# Mutating a minibinder against a Thermodesulfobacteriota transcriptional regulator

The target is a transcriptional regulator from Thermodesulfobacteriota, or possibly one domain of it.

Target sequence: MSQRAVEHCIGRLITDDQFRRMAGVSLSRACLQAGIDLTPAEINLLSLLDLGSLAQVSLCLDPGLHRTARRVGQ

Starting binder sequence: SNKIKKAIKLLAEQFKKLLEKLKKEGSETAKRIAFYFMIVLNAILAELAEEADDPELLRLFRRAQRALAYYFRDFLESSEEEEEEDE

Predicted structure:
Amino acid sequence: MSQRAVEHCIGRLITDDQFRRMAGVSLSRACLQAGIDLTPAEINLLSLLDLGSLAQVSLCLDPGLHRTARRVGQ
Amino acid sequence: SNKIKKAIKLLAEQFKKLLEKLKKEGSETAKRIAFYFMIVLNAILAELAEEADDPELLRLFRRAQRALAYYFRDFLESSEEEEEEDE
């Protein structure tokens, strides 16, 4: 398991509307398409996040924070 | 500015709520997920603080960072107590 991959996924869920919407359907599929390699246990635990609340955060953030999420994922 | 304050509060609330759910899991993976989430949130707060021009916002960022650390420490201590009770 990679710390980098988990951080990348979390950052995308907070700041990336398209990724977050896909994750609402299937986090596993969203990660696969984004090239984020997570274990089933990590996916299950991250699925506990309230994506609706994260969407509200994203609406409140300036575009610059999308860069921060990208950097964290790298 | 009011949007940023709302975002800070929502991030801290989400972290606390996630920790409550992860506490039930009790696994090393859950502890790692909690720690990584805190790292990401601190990075976002740091970016917001870097762009802040308002002393009130800077105080809110520092307060939020301390709250995240407090929630995480409380989460770890609670997980240790549950392990002892299971023994």
């Amino acid at each position: 398991m990679s710390q980098r991959a988990v951080e990348h996924c979390i950052g995308r869920l907070i700041t990336d509307d398209q990724f977050r919407r896909m994750a609402g359907v299937s986090l596993s599929r969203a990660c696969l398409q984004a090239g984020i390699d997570l274990t089933p246990a990590e996916i299950n635990l991250l699925s506990l996040l309230d994506l609706g609340s994260l969407a509200q955060v994203s609406l409140c953030l300036d575009p610059g924070l999308h860069r921060t999420a990208r950097r964290v994922g790298q | 500015s009011n949007k940023i304050k709302k975002a800070i509060k929502l991030l801290a609330e989400q972290f606390k709520k996630l920790l409550e759910k992860l506490k039930k899991e009790g696994s090393e993976t859950a502890k790692r997920i909690a720690f990584y989430f805190m790292i990401v949130l601190n990075a976002i707060l740091a970016e917001l603080a870097e762009e802040a021009d308002d002393p009130e916002l800077l105080r809110l960022f520092r307060r939020a960072q301390r709250a995240l650390a407090y929630y995480f420490r409380d989460f770890l201590e609670s997980s240790e107590e549950e392990e002892e009770e299971d023994e």

All structures and binding outcomes here are computed predictions, and none is a laboratory measurement.

## A7S, L10V and V40E

What happens when the starting binder takes A7S and L10V in helix 1 and V40E in helix 2?

Predicted affinity falls sharply, and the start remains the working design. Originally, binder A7 grazes target V57, C60 and L61, binder L10 rests on target Q56 and V57, and binder V40 lies against target E7 and I10. The mutant cannot be placed reliably, so its contacts are unknown. A carboxylate beside target E7 and nonpolar I10 is a plausible liability, though the other mutations may contribute.

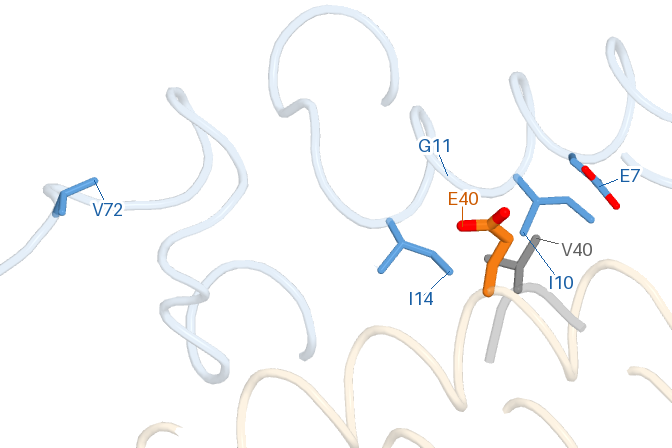
Binder V40E near target E7, I10 and I14, with the old side chain gray, the new one orange and target residues blue. These views use one predicted model apiece and draw its polar contacts as dashes; the description keeps to bonds found in a majority of the models.

## Y36A and I39N

How does the binder respond to Y36A and I39N, both in helix 2?

Computed binding goes up, and this mutant becomes the working design. Binder Y36 leans on target Q3 and V6, whereas the smaller alanine sits against V6 and E7. Binder I39 only brushes target Q3 and E7, but asparagine donates a hydrogen bond to E7. Less bulk and a polar partner for the glutamate could both help.

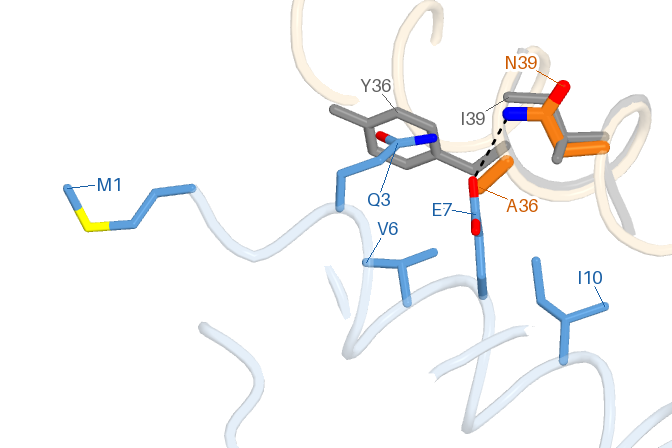
Binder Y36A and I39N beside target Q3, V6 and E7.

## K6L, Q14V and E51L

What follows from making three polar positions nonpolar with K6L, Q14V and E51L?

Predicted affinity holds about level, so the working design stays. Binder L6 touches target C60, as the lysine does. Binder V14 keeps the glutamine's contact with target S53 and L54 but cannot hydrogen-bond to S53. E51L removes a negative charge near target D62 without adding a lasting contact. Elsewhere, binder R32 pairs with target E42 and binder V40 reaches target V72. Gains and losses may cancel.

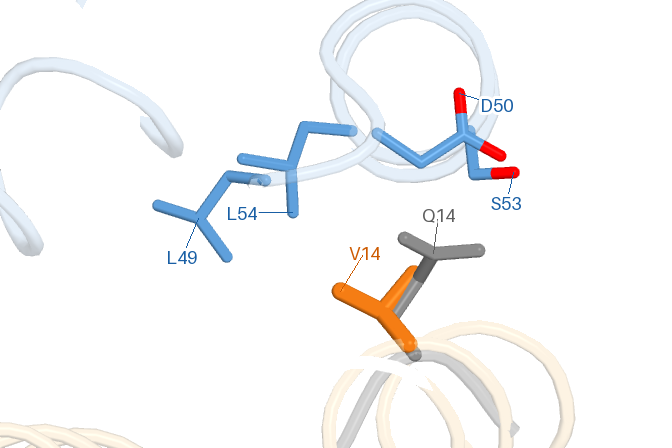
Binder Q14V with target L49, D50, S53 and L54.

## E25R, I33R and V40L

What do E25R in helix 1 and I33R and V40L in helix 2 do together?

Computed binding goes down steeply, and the mutant is dropped. In the working design, binder E25 touches target L45, binder I33 nestles among target V6, E42, L45 and L46, and binder V40 meets target E7 and I10. No dependable arrangement emerges for the mutant. Forcing a long, charged arginine into the largely nonpolar site of binder I33 is a likely cost, but it is not tested alone.

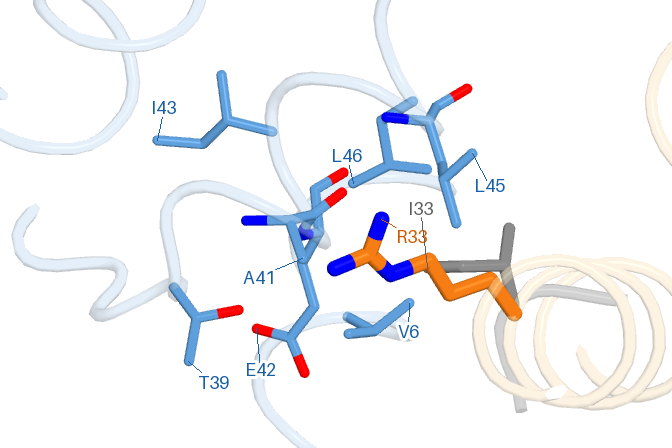
Binder I33R, laid onto the earlier design's pose, among target V6, E42, L45 and L46.

## E25L, A36I and L41N

How does the working design fare with E25L, A36I and L41N?

Predicted affinity falls a long way, and none of these is kept. Binder L25 preserves contact with target L45, and binder I36 adds target Q3 to the alanine's V6 and E7. Binder N41 loses the leucine's faint touch on target I14. Binder Q14, L22 and T29 also lose, respectively, the hydrogen bond to target S53 and the contacts with L45 and A41. These scattered losses suggest that the binder shifts, perhaps through crowding at its position 36 or poorer internal packing at 41.

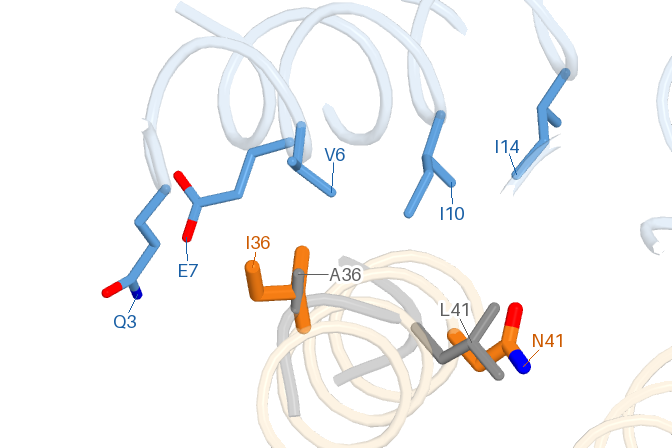
Binder A36I and L41N with target Q3, V6, E7, I10 and I14.

## R32Q, I33M and A36P

What is the effect of R32Q, I33M and A36P, clustered in helix 2?

There is a large fall in predicted affinity, leaving the working design unchanged. Binder position 32 trades a glancing contact with target Q3 for one with M1. Binder M33 retains target E42, L45 and L46 but loses V6. Binder P36 adds target Q3 to V6 and E7, and binder V40 gains target V72. The contacts hardly account for the loss, but proline lacks the backbone hydrogen that a helix needs and may distort this one.

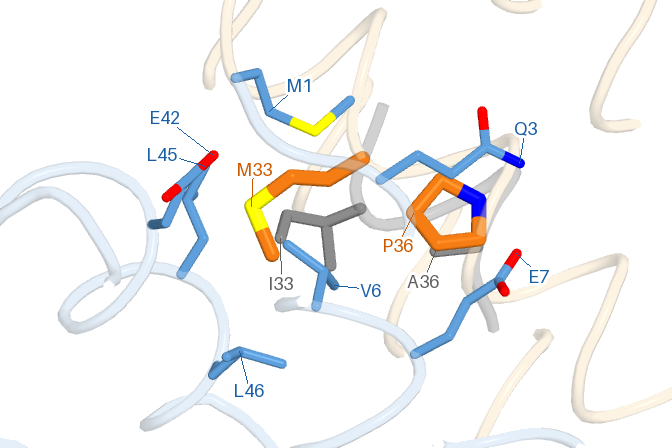
Binder I33M and A36P with target Q3, V6, E7, E42, L45 and L46.

## Q14E, L41F and L48I

Where do Q14E in helix 1 and L41F and L48I in helix 2 take the binder?

Predicted affinity rises, and all three enter the working design. Binder position 14 moves from target S53 and L54 to the loop residues L49 and D50, hydrogen-bonding to the backbone of D50. This brings two acids together, but binder K17 now forms a salt bridge with target D50, which may offset the repulsion. Binder F41 makes no lasting target contact, while binder I48 keeps the leucine's hold on target L65. Binder N39 also settles against target E7, and binder I44 against target L61. The gain belongs to the set.

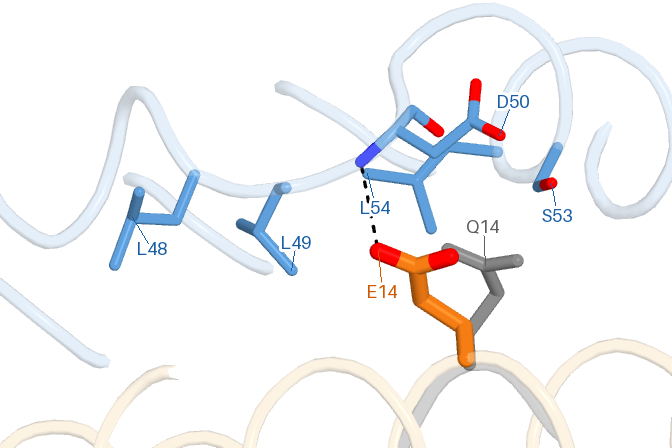
Binder Q14E beside target L49, D50, S53 and L54.

## V40I and A43M

What comes of enlarging two helix 2 side chains with V40I and A43M?

Computed binding goes down, so both are left behind. Binder I40 meets the same target residues as valine: E7, I10 and V72. Binder M43 lies against target V72, where alanine only skims T68 and V72. However, binder N39 loses its packing against target E7, and binder I44 leaves target L61. The added bulk may nudge the helix away.

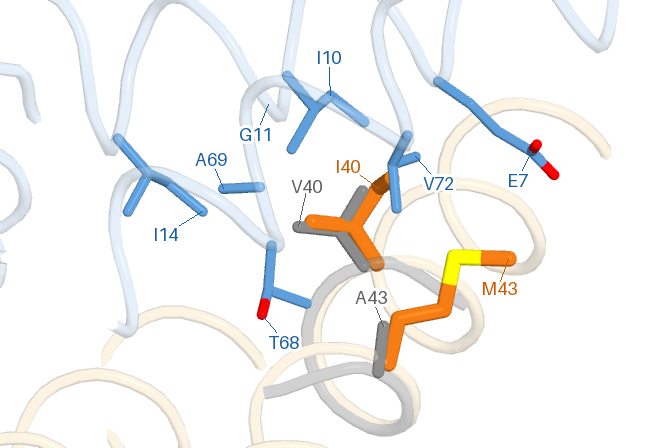
Binder V40I and A43M with target E7, I10, T68 and V72.

## L22A, F35R and A43F

How do L22A in helix 1 and F35R and A43F in helix 2 play out?

Predicted affinity falls heavily, and the mutant is set aside. Shortening binder L22 removes its nonpolar contact with target L45. Binder position 35 only grazes target Q3 either way, and binder F43 finds no stable partner in place of the alanine's light touch on target T68 and V72. Binder E14, K17 and K21 lose their links to target L49, D50 and the L48 backbone. Any of the three mutations could be responsible.

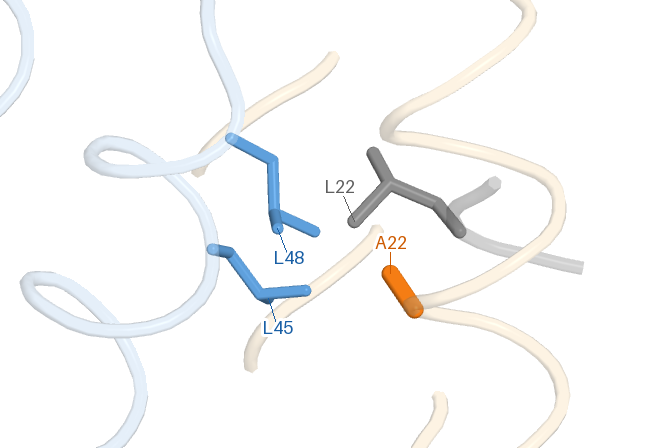
Binder L22A next to target L45 and L48.

## F35R

What does F35R do by itself?

Computed binding goes down sharply, and the working design keeps its phenylalanine. Both side chains scarcely reach target Q3, so direct contact does not explain the result. Farther off, binder K6 leaves target C60, binder E14 slips from target L49 to S53, and binder K17 loses its salt bridge to target D50. Binder F35 may support the fold that positions these residues.

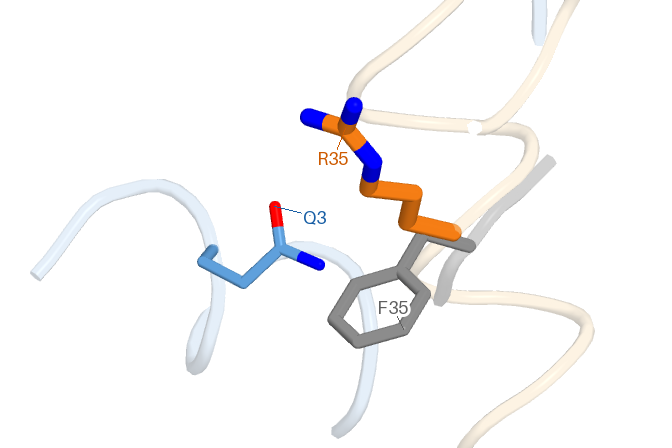
Binder F35R near target Q3.

## E14I and E47V

What if two glutamates become branched and nonpolar through E14I and E47V?

Predicted affinity falls, and both glutamates stay. Binder I14 lies on target S53 and L54, giving up L49 and the hydrogen bond to the D50 backbone. Binder V47 keeps the glutamate's contacts with target L65 and T68. Although binder F37 gains target L46, the salt bridge from binder K17 disappears, as does the packing of binder N39 and I44 on target E7 and L61. Losing the polar links to the target's loop probably contributes.

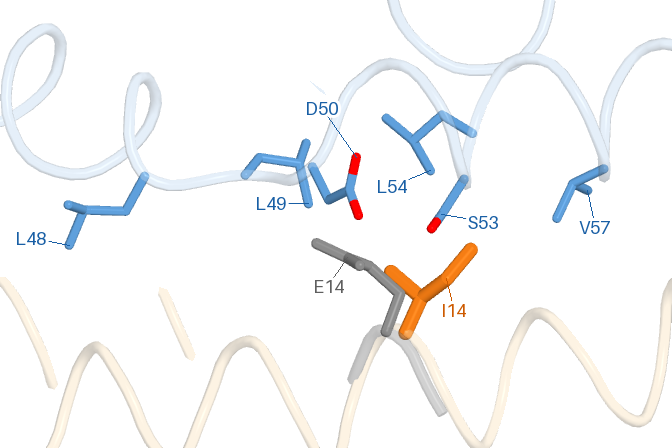
Binder E14I with target L49, D50, S53 and L54.

## E51R

How does reversing a charge in helix 2 with E51R affect the binder?

Computed binding goes up, and the arginine joins the working design. Binder E51 has no persistent target contact, whereas R51 forms a salt bridge with target D62. With only one mutation, the attribution is clear, and charge pairing is the likely reason. That fits the lack of gain in the mutant containing E51L, which removes the acid but offers no positive partner.

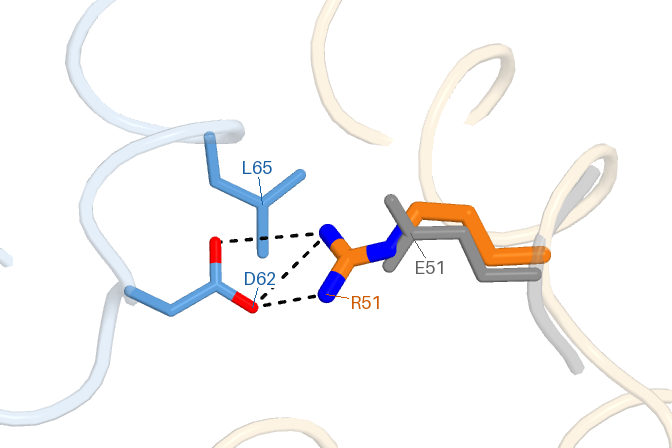
Binder E51R with target D62 and L65.

## L18F and F35R

What results from pairing L18F in helix 1 with F35R?

Predicted affinity falls, and neither mutation is adopted. Binder L18 touches target L49, while phenylalanine spreads across L45, L46, L48 and L49. Binder R35 again hardly reaches target Q3. Helix 1 appears to shift: binder A7 and E14 gain target C60 and S53, but binder I4, K6 and L10 lose target L65, C60 and V57. Given its effect alone, F35R is the likelier cause.

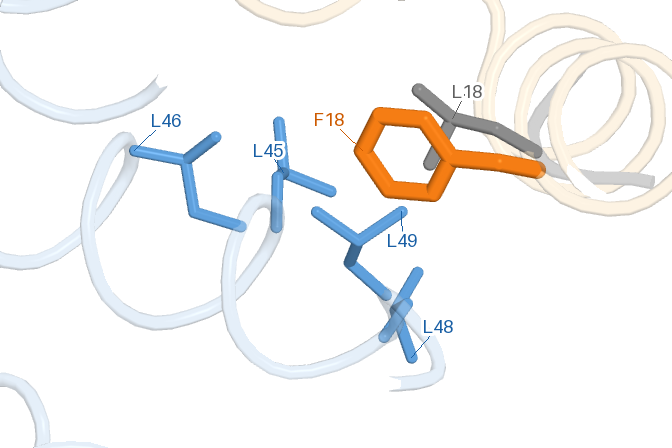
Binder L18F among target L45, L46, L48 and L49.

## K16R and L18F

And what happens when L18F comes with K16R, also in helix 1?

Computed binding is essentially unchanged, so the working design stands. Neither lysine nor arginine at binder position 16 engages the target. Binder F18 adds target L45 and L48 to L49, but binder E14 moves from target L49 to S53, binder R32 loses a backbone hydrogen bond with target Q3, and binder I33 leaves target V6. The ring seems to be tolerated, with its new contacts offset elsewhere.

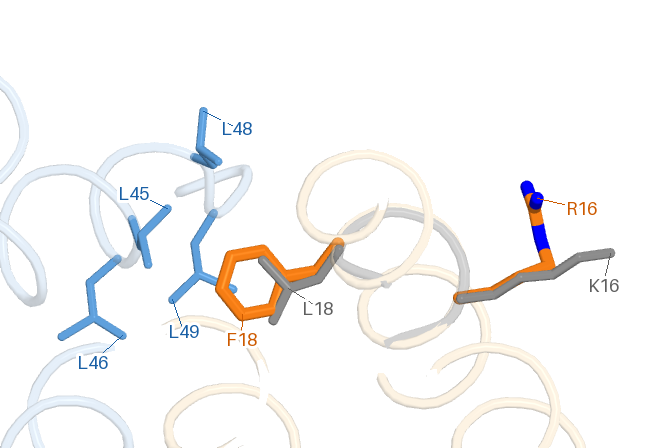
Binder L18F and K16R, with target L45, L46, L48 and L49.

## F35R and E47R

How does helix 2 take two arginines, F35R and E47R?

Computed binding goes down by a wide margin, and the mutant is discarded. Binder R47 touches target L65 and T68 just as glutamate does, and binder position 35 stays marginal to target Q3. Binder E14 gains a hydrogen bond to target S53, but binder K3 and K6 lose target C60, and binder I4 loses target L65. F35R alone causes a comparable loss, so this says little about E47R.

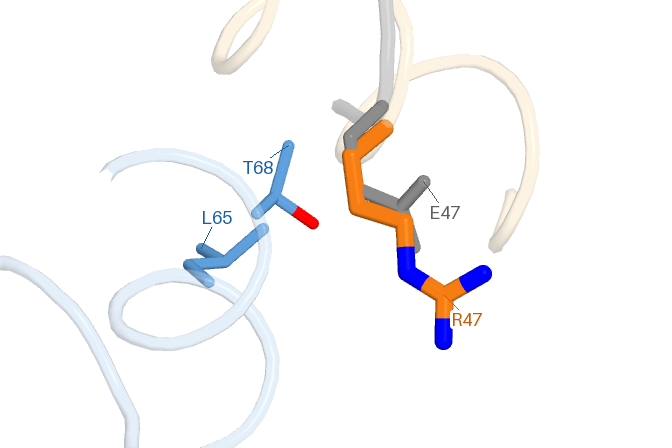
Binder E47R against target L65 and T68.

## E25H, T29L and A43R

What do E25H in helix 1 and T29L and A43R in helix 2 bring?

Predicted affinity falls, and the working design is retained. Binder H25 still meets target L45, and binder L29 keeps the threonine's contacts with target A41, E42 and L45. Unlike alanine, binder R43 forms a salt bridge with target E7 and presses on V72. Binder K17 and I44 gain target S53 and I14, but binder R32, I33 and A36 lose links to target Q3, E42 and E7. The larger side chains may unseat that stretch of helix 2.

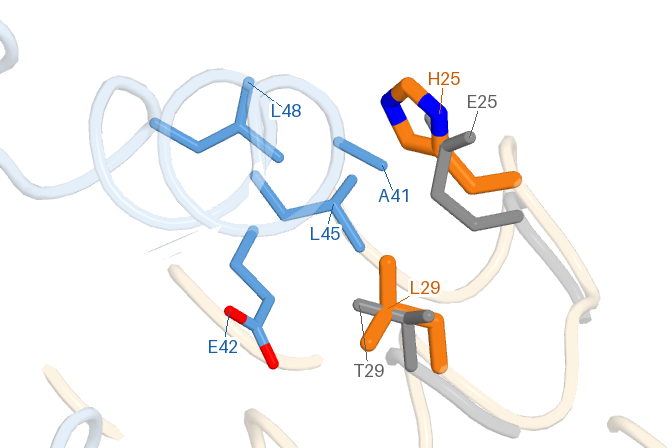
Binder T29L and E25H with target A41, E42, L45 and L48.

## What this target wants from a binder

The best design carries Q14E, Y36A, I39N, L41F, L48I and E51R. Its predicted affinity is far above that of the start, and its interface is modelled with confidence.

Final binder sequence: SNKIKKAIKLLAEEFKKLLEKLKKEGSETAKRIAFAFMNVFNAILAEIAERADDPELLRLFRRAQRALAYYFRDFLESSEEEEEEDE

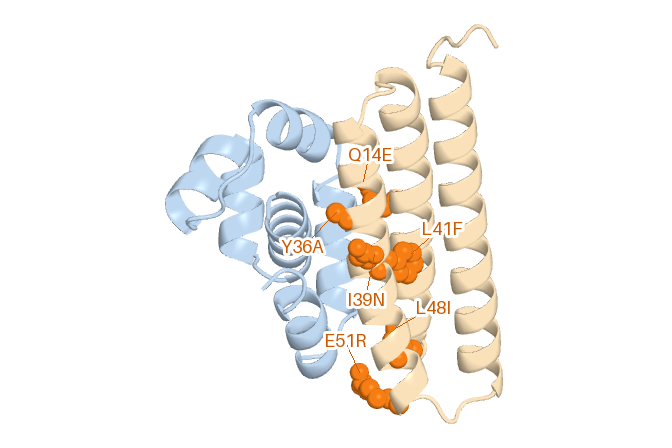
The whole final complex, with the target pale blue, the binder pale orange and side chains that differ from the start as orange spheres.

The predictions favor a mostly nonpolar contact surface across two helices. In helix 1, binder L10 and L11 cover target V57, while binder L18 and L22 cover target L49 and L45. In helix 2, binder I33, F37 and V40 meet target V6, I10, L45, L46 and L49, and binder I44 and I48 meet target L61 and L65. Compact residues appear to suit binder positions 36, 40 and 43, although each was changed only alongside other mutations.

Around that surface, the predictions favor polar partners for the target's acids: binder N39 for target E7, K17 for D50, R32 for E42, and R51 for D62, the only gain traced to a single mutation. Binder E14 and K21 add hydrogen bonds to the target's backbone at D50 and L48.

They argue against arginine in place of binder F35, even though that residue scarcely meets the target. More tentatively, they disfavor charge at binder positions 33 and 40, proline within helix 2, and trimming binder L22. Extra bulk that adds contacts locally is no advantage if it loosens the fit elsewhere.